Substitutions in a minibinder against an EthD domain-containing protein

The target is an EthD domain-containing protein from Pseudomonadota.

Target sequence: MYMVAFCYPNGEARKFDYEHLVNRHLPLGVGLTHKHLEIKPLKIVAYFPVHGPNNKEDSSPYSAITNVYFEKKEEAEKFLGLFDVEEAARLLSEDFPNYTPGPPSVLMARVTEITDMDALVDQFVQTQ

Starting minibinder sequence: QEEKESRRRFRRRILKFVILYFEALLRKAWREAREKGENTDELDELMREFRALSKDARKGDEGAEERLRELFYRIMRFVFEREKRQ

In silico complex, binder last:
């Protein structure tokens, strides 16, 4: 499993618009990805920080993080090429200023999920 | 090698993404100024500089890319200060 992360910056006067991201931009992005690339993400997980590490106002380095997941590396790489499609580049770029105070930092990563916490506890107990 | 080519392709796509964001931001600010009958001389200068640097940066000119990244901060401040007055 692979993912592409969009880490949106904080703005000083302009706040990130979470409702616009979820209700307007994500349907636009997924729709254009499906229309032009014939792929769909497995899932999208949006992270909206509540506090920075010191529990101080605006101490988080990001106002939002959006992780877009794909089964195969080739799909994630194809997804990164969406901005090479003229219609998608135009429609997505025109929408950015409506919800984000600045451009995101973007990364691609291989994903490993660890879901069985009891197994990890058992491993620790066995090595005591 | 394939890894070097892949990293270069990824970097170019990220740069294009950022360029498109600032282009949209500048065009929105320009349209709003025109609708209000405000002077656009500063915006016109920013847009000309932005287009010139973006063209050279897309061709792989590293000096143009560095100056473009500096211009991004100037654009952000300009638009932010303008929104603050309104």
């Amino acid at each position: 499993m692979y993912m592409v992360a969009f880490c949106y910056p904080n703005g000083e006067a302009r706040k990130f618009d979470y409702e616009h991201l979820v209700n307007r931009h994500l349907p636009l992005g997924v729709g254009l990805t499906h229309k032009h690339l014939e792929i769909k993400p497995l899932k999208i997980v949006a992270y909206f920080p509540v506090h920075g590490p010191n529990n101080k106002e605006d101490s988080s380095p990001y106002s939002a993080i959006t992780n877009v997941y794909f089964e195969k590396k080739e799909e994630a790489e194809k997804f990164l090429g969406l901005f090479d499609v003229e219609e998608a580049a135009r429609l997505l770029s025109e929408d950015f200023p409506n919800y984000t105070p600045g451009p995101p930092s973007v990364l691609m990563a291989r994903v490993t999920e660890i879901t069985d916490m009891d197994a990890l506890v058992d491993q620790f107990v066995q090595t005591q | 090698q394939e890894e070097k080519e892949s990293r270069r392709r990824f970097r170019r796509r990220i740069l294009k993404f950022v360029i498109l964001y600032f282009e949209a931001l500048l065009r929105k600010a320009w349209r709003e100024a025109r609708e209000k009958g405000e002077n656009t001389d500063e915006l016109d200068e920013l847009m000309r500089e932005f287009r010139a640097l973006s063209k050279d940066a897309r061709k792989g000119d590293e000096g143009a890319e560095e100056r473009l990244r500096e211009l991004f901060y100037r654009i952000m401040r300009f638009v932010f200060e303008r929104e603050k007055r309104q």

Binding has not been measured, and all structures and outcomes described here are computed predictions.

Trial 1 makes the substitution Lys16Arg in helix 1 of the starting binder, and it is predicted to be neutral. Like lysine, arginine rests against target Phe83, hydrogen bonds to its backbone and forms a salt bridge with target Asp84, so either long, positive side chain seems to serve. The parent sequence, meaning the best design so far, on which each trial is built and against which it is judged, keeps Lys16.

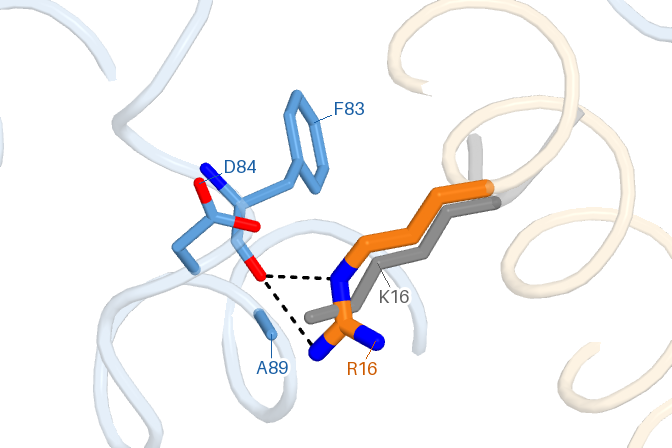
Lys16Arg is shown with target Phe83, Asp84 and Ala89, with the old side chain in gray, the new one in orange and target residues in blue. Dashes in these pictures mark polar contacts in a single prediction; the discussion ignores those that don't recur across predictions.

In trial 2, Ala24Lys in helix 1 is predicted to be strongly deleterious. The small alanine sits against target Pro97, whereas with lysine the binder cannot be placed reliably. There may be too little room for a long, charged side chain, though no dependable contacts are available to confirm this. Ala24 stays.

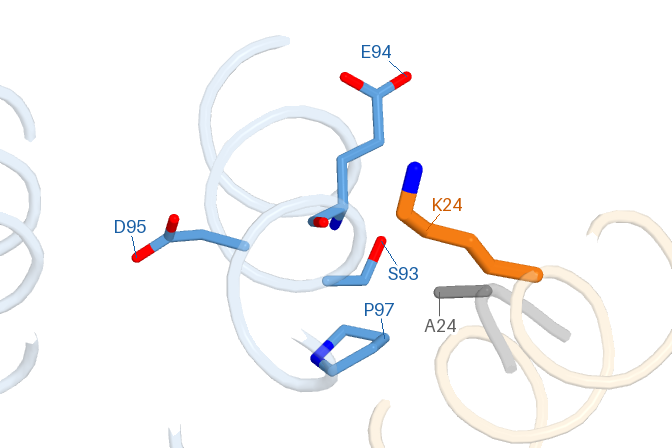
Ala24Lys is shown with target Ser93, Glu94, Asp95 and Pro97.

Trial 3 tests Arg13Ala, also in helix 1, with a neutral predicted effect. Arginine lies against target Leu80 and Gly81, hydrogen bonds to the backbone of target Glu77 and pairs with target Asp84. Alanine only grazes Leu80, while binder Ser6 gains a hydrogen bond to Glu77. Arginine's interactions thus appear dispensable or readily offset, but the parent sequence is unchanged.

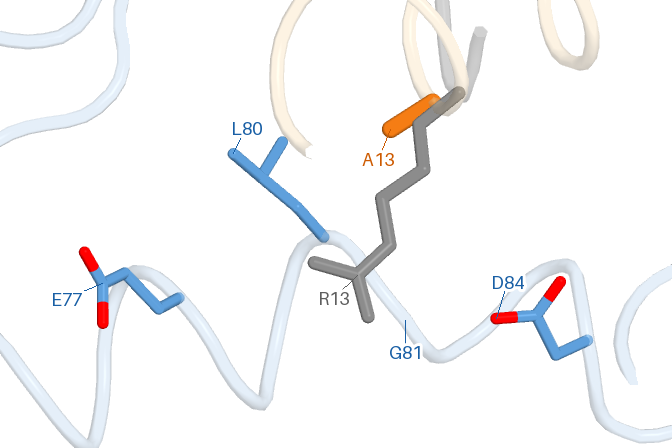
Arg13Ala is shown with target Glu77, Leu80, Gly81 and Asp84.

Trial 4 places Ala29Tyr farther along helix 1 and is predicted to be beneficial. Alanine has no consistent contact with the target, and the longer tyrosine just reaches target Arg14. Meanwhile binder Glu83 gains contact with target Ala13 and loses its salt bridge to Arg14. So light a touch hardly explains the gain, which may reflect a local adjustment around this target loop. Tyr29 joins the parent sequence.

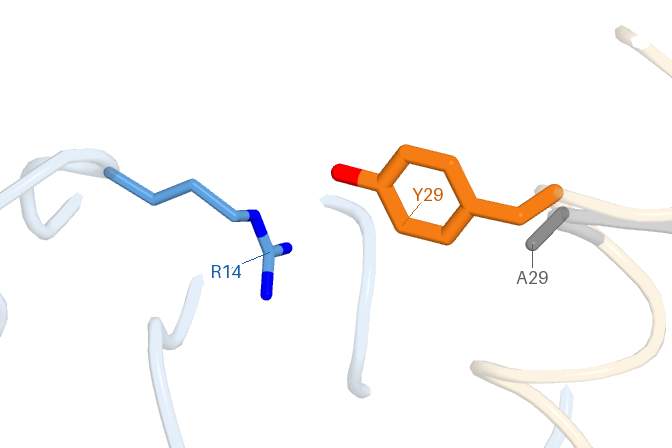
Ala29Tyr is shown with target Arg14.

Arg13His, in trial 5, is predicted to be beneficial. Histidine keeps the contacts with target Leu80 and Gly81 and gives up the salt bridge to target Asp84. Binder Lys16 and Leu20 gain contact with target Phe83 and Ala89 respectively, while binder Phe17 loses target Val106. Since alanine here is neutral, removing arginine is probably not enough, and a compact ring may fit better against the target helix. His13 is carried forward.

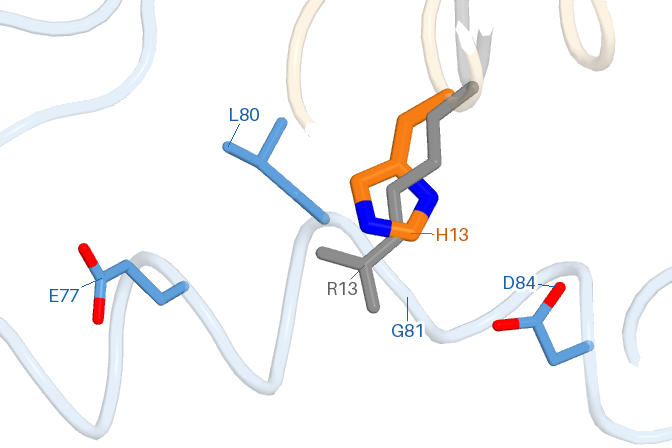
Arg13His is shown with target Glu77, Leu80, Gly81 and Asp84.

For trial 6, Phe17Asn in helix 1, the prediction is strongly deleterious. Phenylalanine occupies a hydrophobic patch formed by target Phe6, Phe83, Phe96 and Pro104, of which asparagine reaches only Phe83. A short, polar amide probably covers this surface poorly and finds nothing to replace its hydrogen bonds with water. The substitution is dropped.

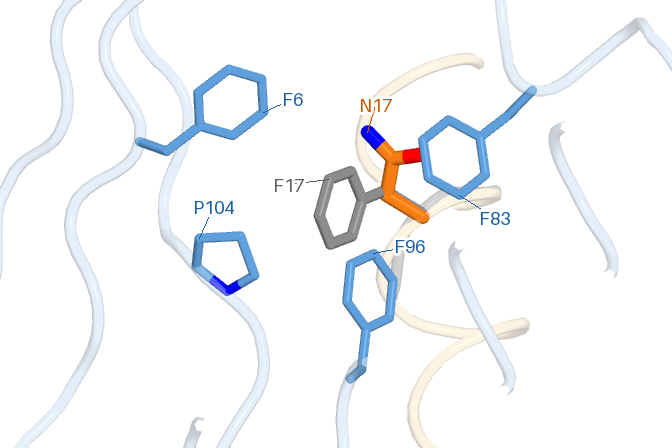
Phe17Asn is shown with target Phe6, Phe83, Phe96 and Pro104.

Trial 7 makes Tyr21His, one helical turn along, and is predicted to be strongly deleterious. Tyrosine nestles against target Phe96, Thr100, Gly102 and Pro103, and hydrogen bonds to target Arg14 and the backbone of Thr100, Pro101 and Gly102. Histidine touches target Phe96, Pro103 and Pro104 but makes none of those bonds, probably because it lacks the reach of the tyrosine hydroxyl. Target Val106 also trades its contact with binder Phe10 for one with Phe17, and binder Phe80 loses target Ala13. Tyr21 stays.

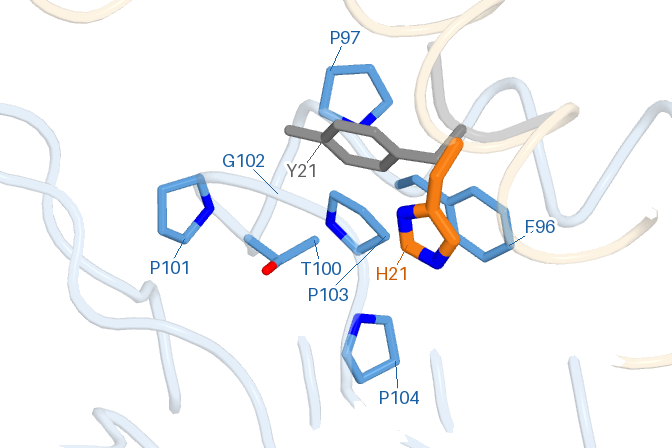
Tyr21His is shown with target Phe96, Pro97 and Thr100 through Pro104.

In trial 8, Arg27Leu in helix 1 is predicted to be deleterious. Neither residue engages the target consistently, so the contacts do not explain the result. Replacing a charge with a hydrophobic group could affect the binder itself. The parent sequence keeps Arg27.

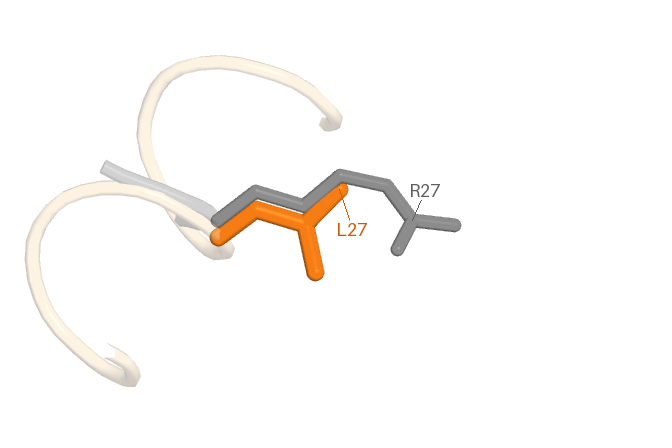
Arg27Leu is shown with no target residue near enough to draw.

Trial 9 moves to helix 3 with Val79Tyr, which is predicted to be strongly deleterious. Valine only brushes target Arg14, whereas tyrosine hydrogen bonds to it. However, binder Tyr21 loses its own bond to that arginine, and the positive binder Lys28 now lies close to it. The new hydrogen bond seems to come at the cost of a better arrangement, and Val79 is retained.

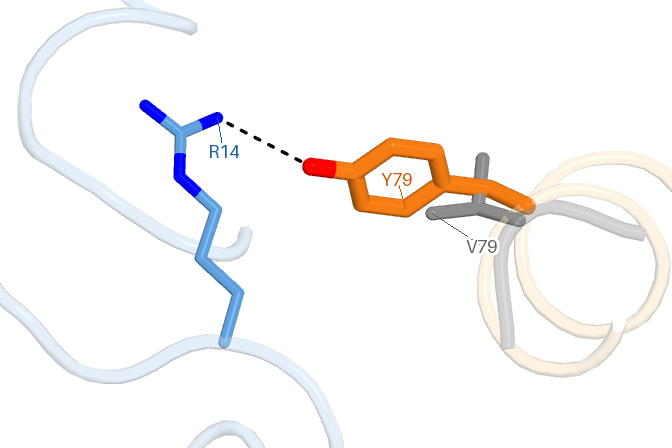
Val79Tyr is shown with target Arg14.

Glu83Gln in helix 3, tested in trial 10, has a strongly deleterious predicted effect. Both side chains lie against target Ala13 and Arg14, and the only contact lost is between binder Phe80 and target Glu12. Glutamine is similar in shape but uncharged, which suggests that a negative charge near target Arg14 matters even without a direct salt bridge. Glu83 stays.

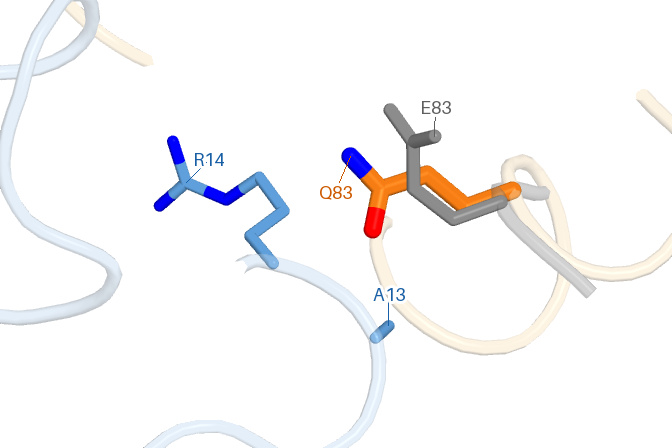
Glu83Gln is shown with target Ala13 and Arg14.

Trial 11, Lys28Tyr in helix 1, is predicted to be strongly deleterious. Either residue contacts target Pro97, but with tyrosine, binder Tyr21 loses its hydrogen bond to target Arg14, and binder Phe80 and Glu83 part from target Ala13 and Arg14 respectively. The bulky ring may disturb how that target loop meets the binder. Lys28 is kept.

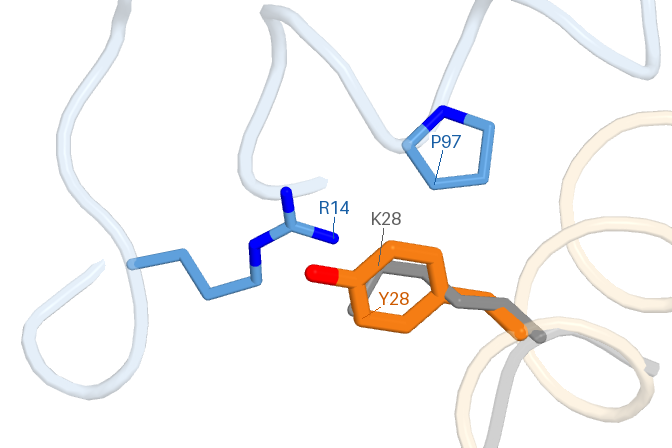
Lys28Tyr is shown with target Arg14 and Pro97.

In trial 12, Phe17Ile is predicted to be beneficial. Isoleucine keeps the contacts with target Phe83, Phe96 and Pro104, though it no longer reaches target Phe6, and binder Phe80 loses target Ala13. Taken with the asparagine result, this suggests that the patch needs a hydrophobic side chain but not necessarily an aromatic one. No new contact accounts for the gain, although the smaller residue may fit more easily. Ile17 enters the parent sequence.

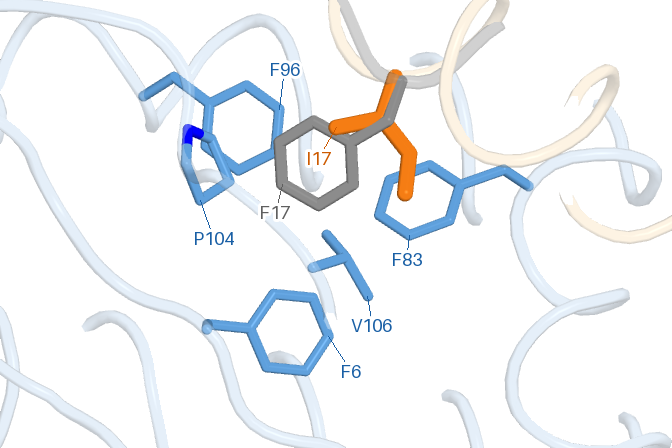
Phe17Ile is shown with target Phe6, Phe83, Phe96, Pro104 and Val106.

Trial 13 repeats Tyr21His, now with Ile17 present, and the substitution is predicted to be deleterious. Histidine again touches target Phe96, Pro103 and Pro104 while forfeiting the hydrogen bonds to target Arg14 and the loop backbone. Binder Phe10, Ile17 and Leu20 lose target Val106, Phe96 and Ala89 respectively. A restored salt bridge from binder Glu83 to target Arg14 apparently cannot compensate, and Tyr21 remains.

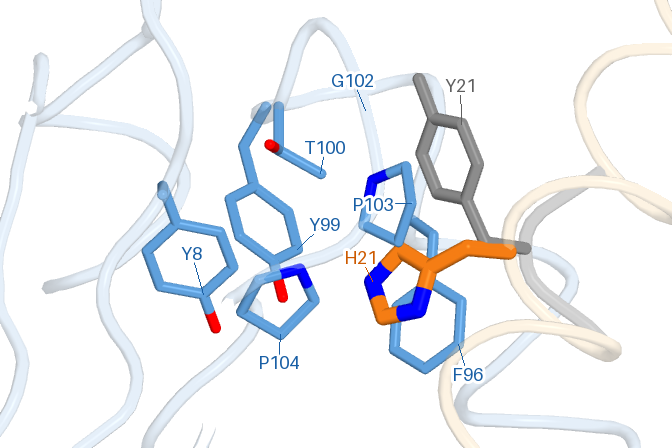
Tyr21His is shown with target Tyr8, Phe96, Tyr99, Thr100, Gly102, Pro103 and Pro104.

The prediction for Ala24Gly, in trial 14, is beneficial. Alanine's contact with target Pro97 gives way to a hydrogen bond from the glycine backbone to target Ser93, which the backbone of binder Leu20 now bonds to as well. Binder Arg31 gains a salt bridge with target Glu94, and binder Phe80 recovers target Ala13. In exchange, binder Lys16 loses its bond to the backbone of target Phe83, and binder Ile17 loses target Phe96. Glycine usually costs helix stability, but here it may allow a closer approach, consistent with the poor result for lysine. Gly24 is carried forward.

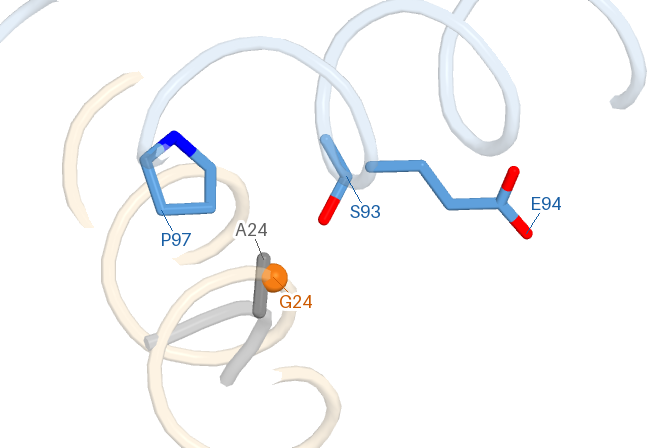
Ala24Gly is shown with target Ser93, Glu94 and Pro97.

Trial 15 makes Gly60Asn in a binder loop and is predicted to be neutral. Neither residue has a lasting contact with the target. The salt bridge between binder Arg31 and target Glu94 disappears without evident cost, suggesting that it is not essential. The parent sequence keeps Gly60.

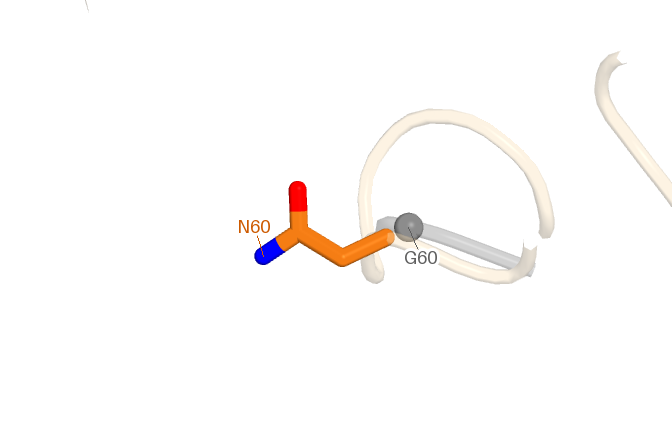
Gly60Asn is shown with no target residue near enough to draw.

In trial 16, Phe22Trp in helix 1 is predicted to be deleterious. Both rings rest on target Pro103, but with tryptophan, binder Arg31 and Phe80 lose target Glu94 and Ala13 respectively. The larger ring finds no new partner and may shift how the binder sits. Phe22 stays.

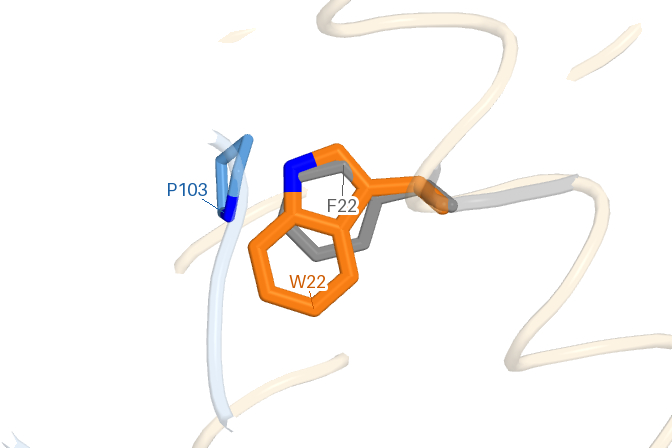
Phe22Trp is shown with target Pro103.

Trial 17 shortens a helix 1 side chain with Ile14Val, and the predicted effect is neutral. Isoleucine only skims target Val106, while valine meets it more fully. Either branched hydrophobic residue seems adequate beside this target strand, and Ile14 is retained.

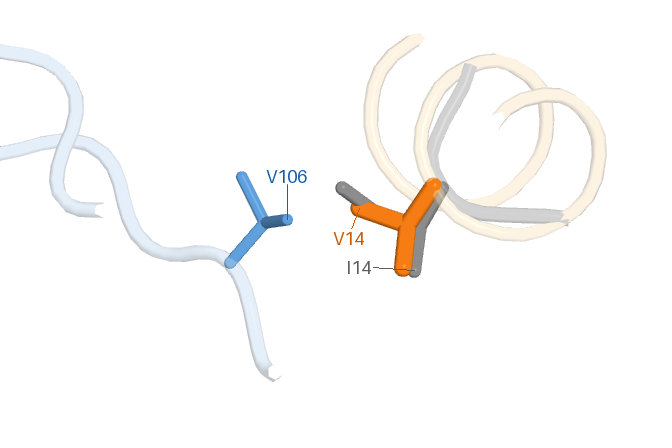
Ile14Val is shown with target Val106.

Leu25Arg in helix 1, the substitution in trial 18, is predicted to be deleterious. Leucine lightly touches target Arg14 and Pro97. Arginine contacts Pro97 more fully and hydrogen bonds to the backbone of target Thr100, but both it and binder Lys28 now bring positive charge close to Arg14. Binder Tyr21 loses its bonds to target Arg14 and Thr100, and binder Arg31 loses its salt bridge. Charge repulsion and competition with Tyr21 are plausible causes, and Leu25 stays.

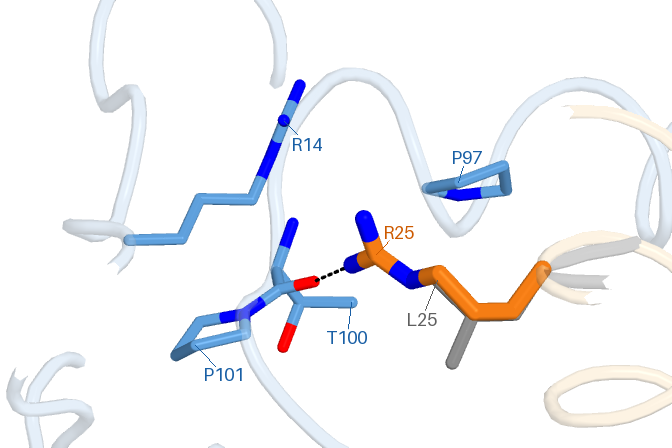
Leu25Arg is shown with target Arg14, Pro97, Thr100 and Pro101.

The best design overall carries Arg13His + Phe17Ile + Ala24Gly + Ala29Tyr. Together these substitutions are predicted to be strongly beneficial relative to the start, and the interface is modelled with confidence.

Final sequence: QEEKESRRRFRRHILKIVILYFEGLLRKYWREAREKGENTDELDELMREFRALSKDARKGDEGAEERLRELFYRIMRFVFEREKRQ

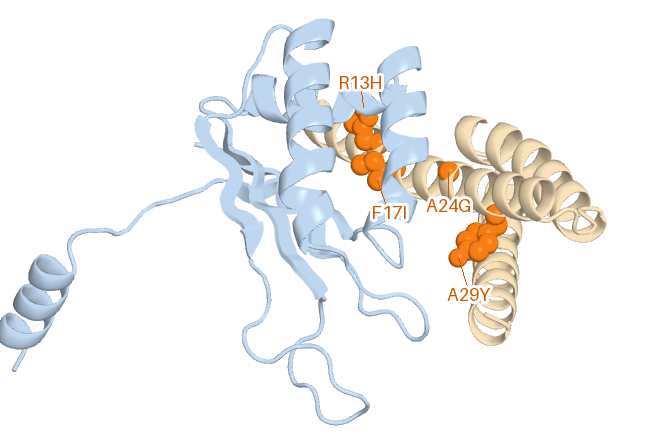
The final complex is shown with the target in pale blue, the binder in pale orange and the side chains that differ from the start as orange spheres.

Against this target, the predictions favor a binder whose first helix presents a largely hydrophobic face. Binder Phe10 covers target Leu80 and the strand from Val106 to Met108, binder Ile17 meets target Phe83 and Pro104, and binder Leu20 lies along target Phe83, Ala89 and Ser93. Binder Val18 and Phe22 both rest on target Pro103. Tyrosine is favored at binder position 21, where it combines ring contacts with hydrogen bonds to target Arg14 and the backbone from Thr100 to Gly102. Around it, the predictions favor compact residues: histidine at 13, isoleucine at 17 and glycine at 24. Position 16 accepts lysine or arginine, and position 14 isoleucine or valine.

Near the target loop from Glu12 to Arg14, the predictions favor tyrosine at binder position 29 and negatively charged glutamate at 83, with binder Phe80 also contacting the loop. They disfavor added positive charge at binder position 25 and tyrosine at 28 or 79, all of which cost Tyr21 its bond to target Arg14. Elsewhere in the binder, they argue against a small polar residue at 17, histidine at 21, a larger ring at 22, a long charged side chain at 24 and leucine at 27. In these predictions, a new hydrogen bond or salt bridge does not pay when the bonds around binder Tyr21 are lost along the way.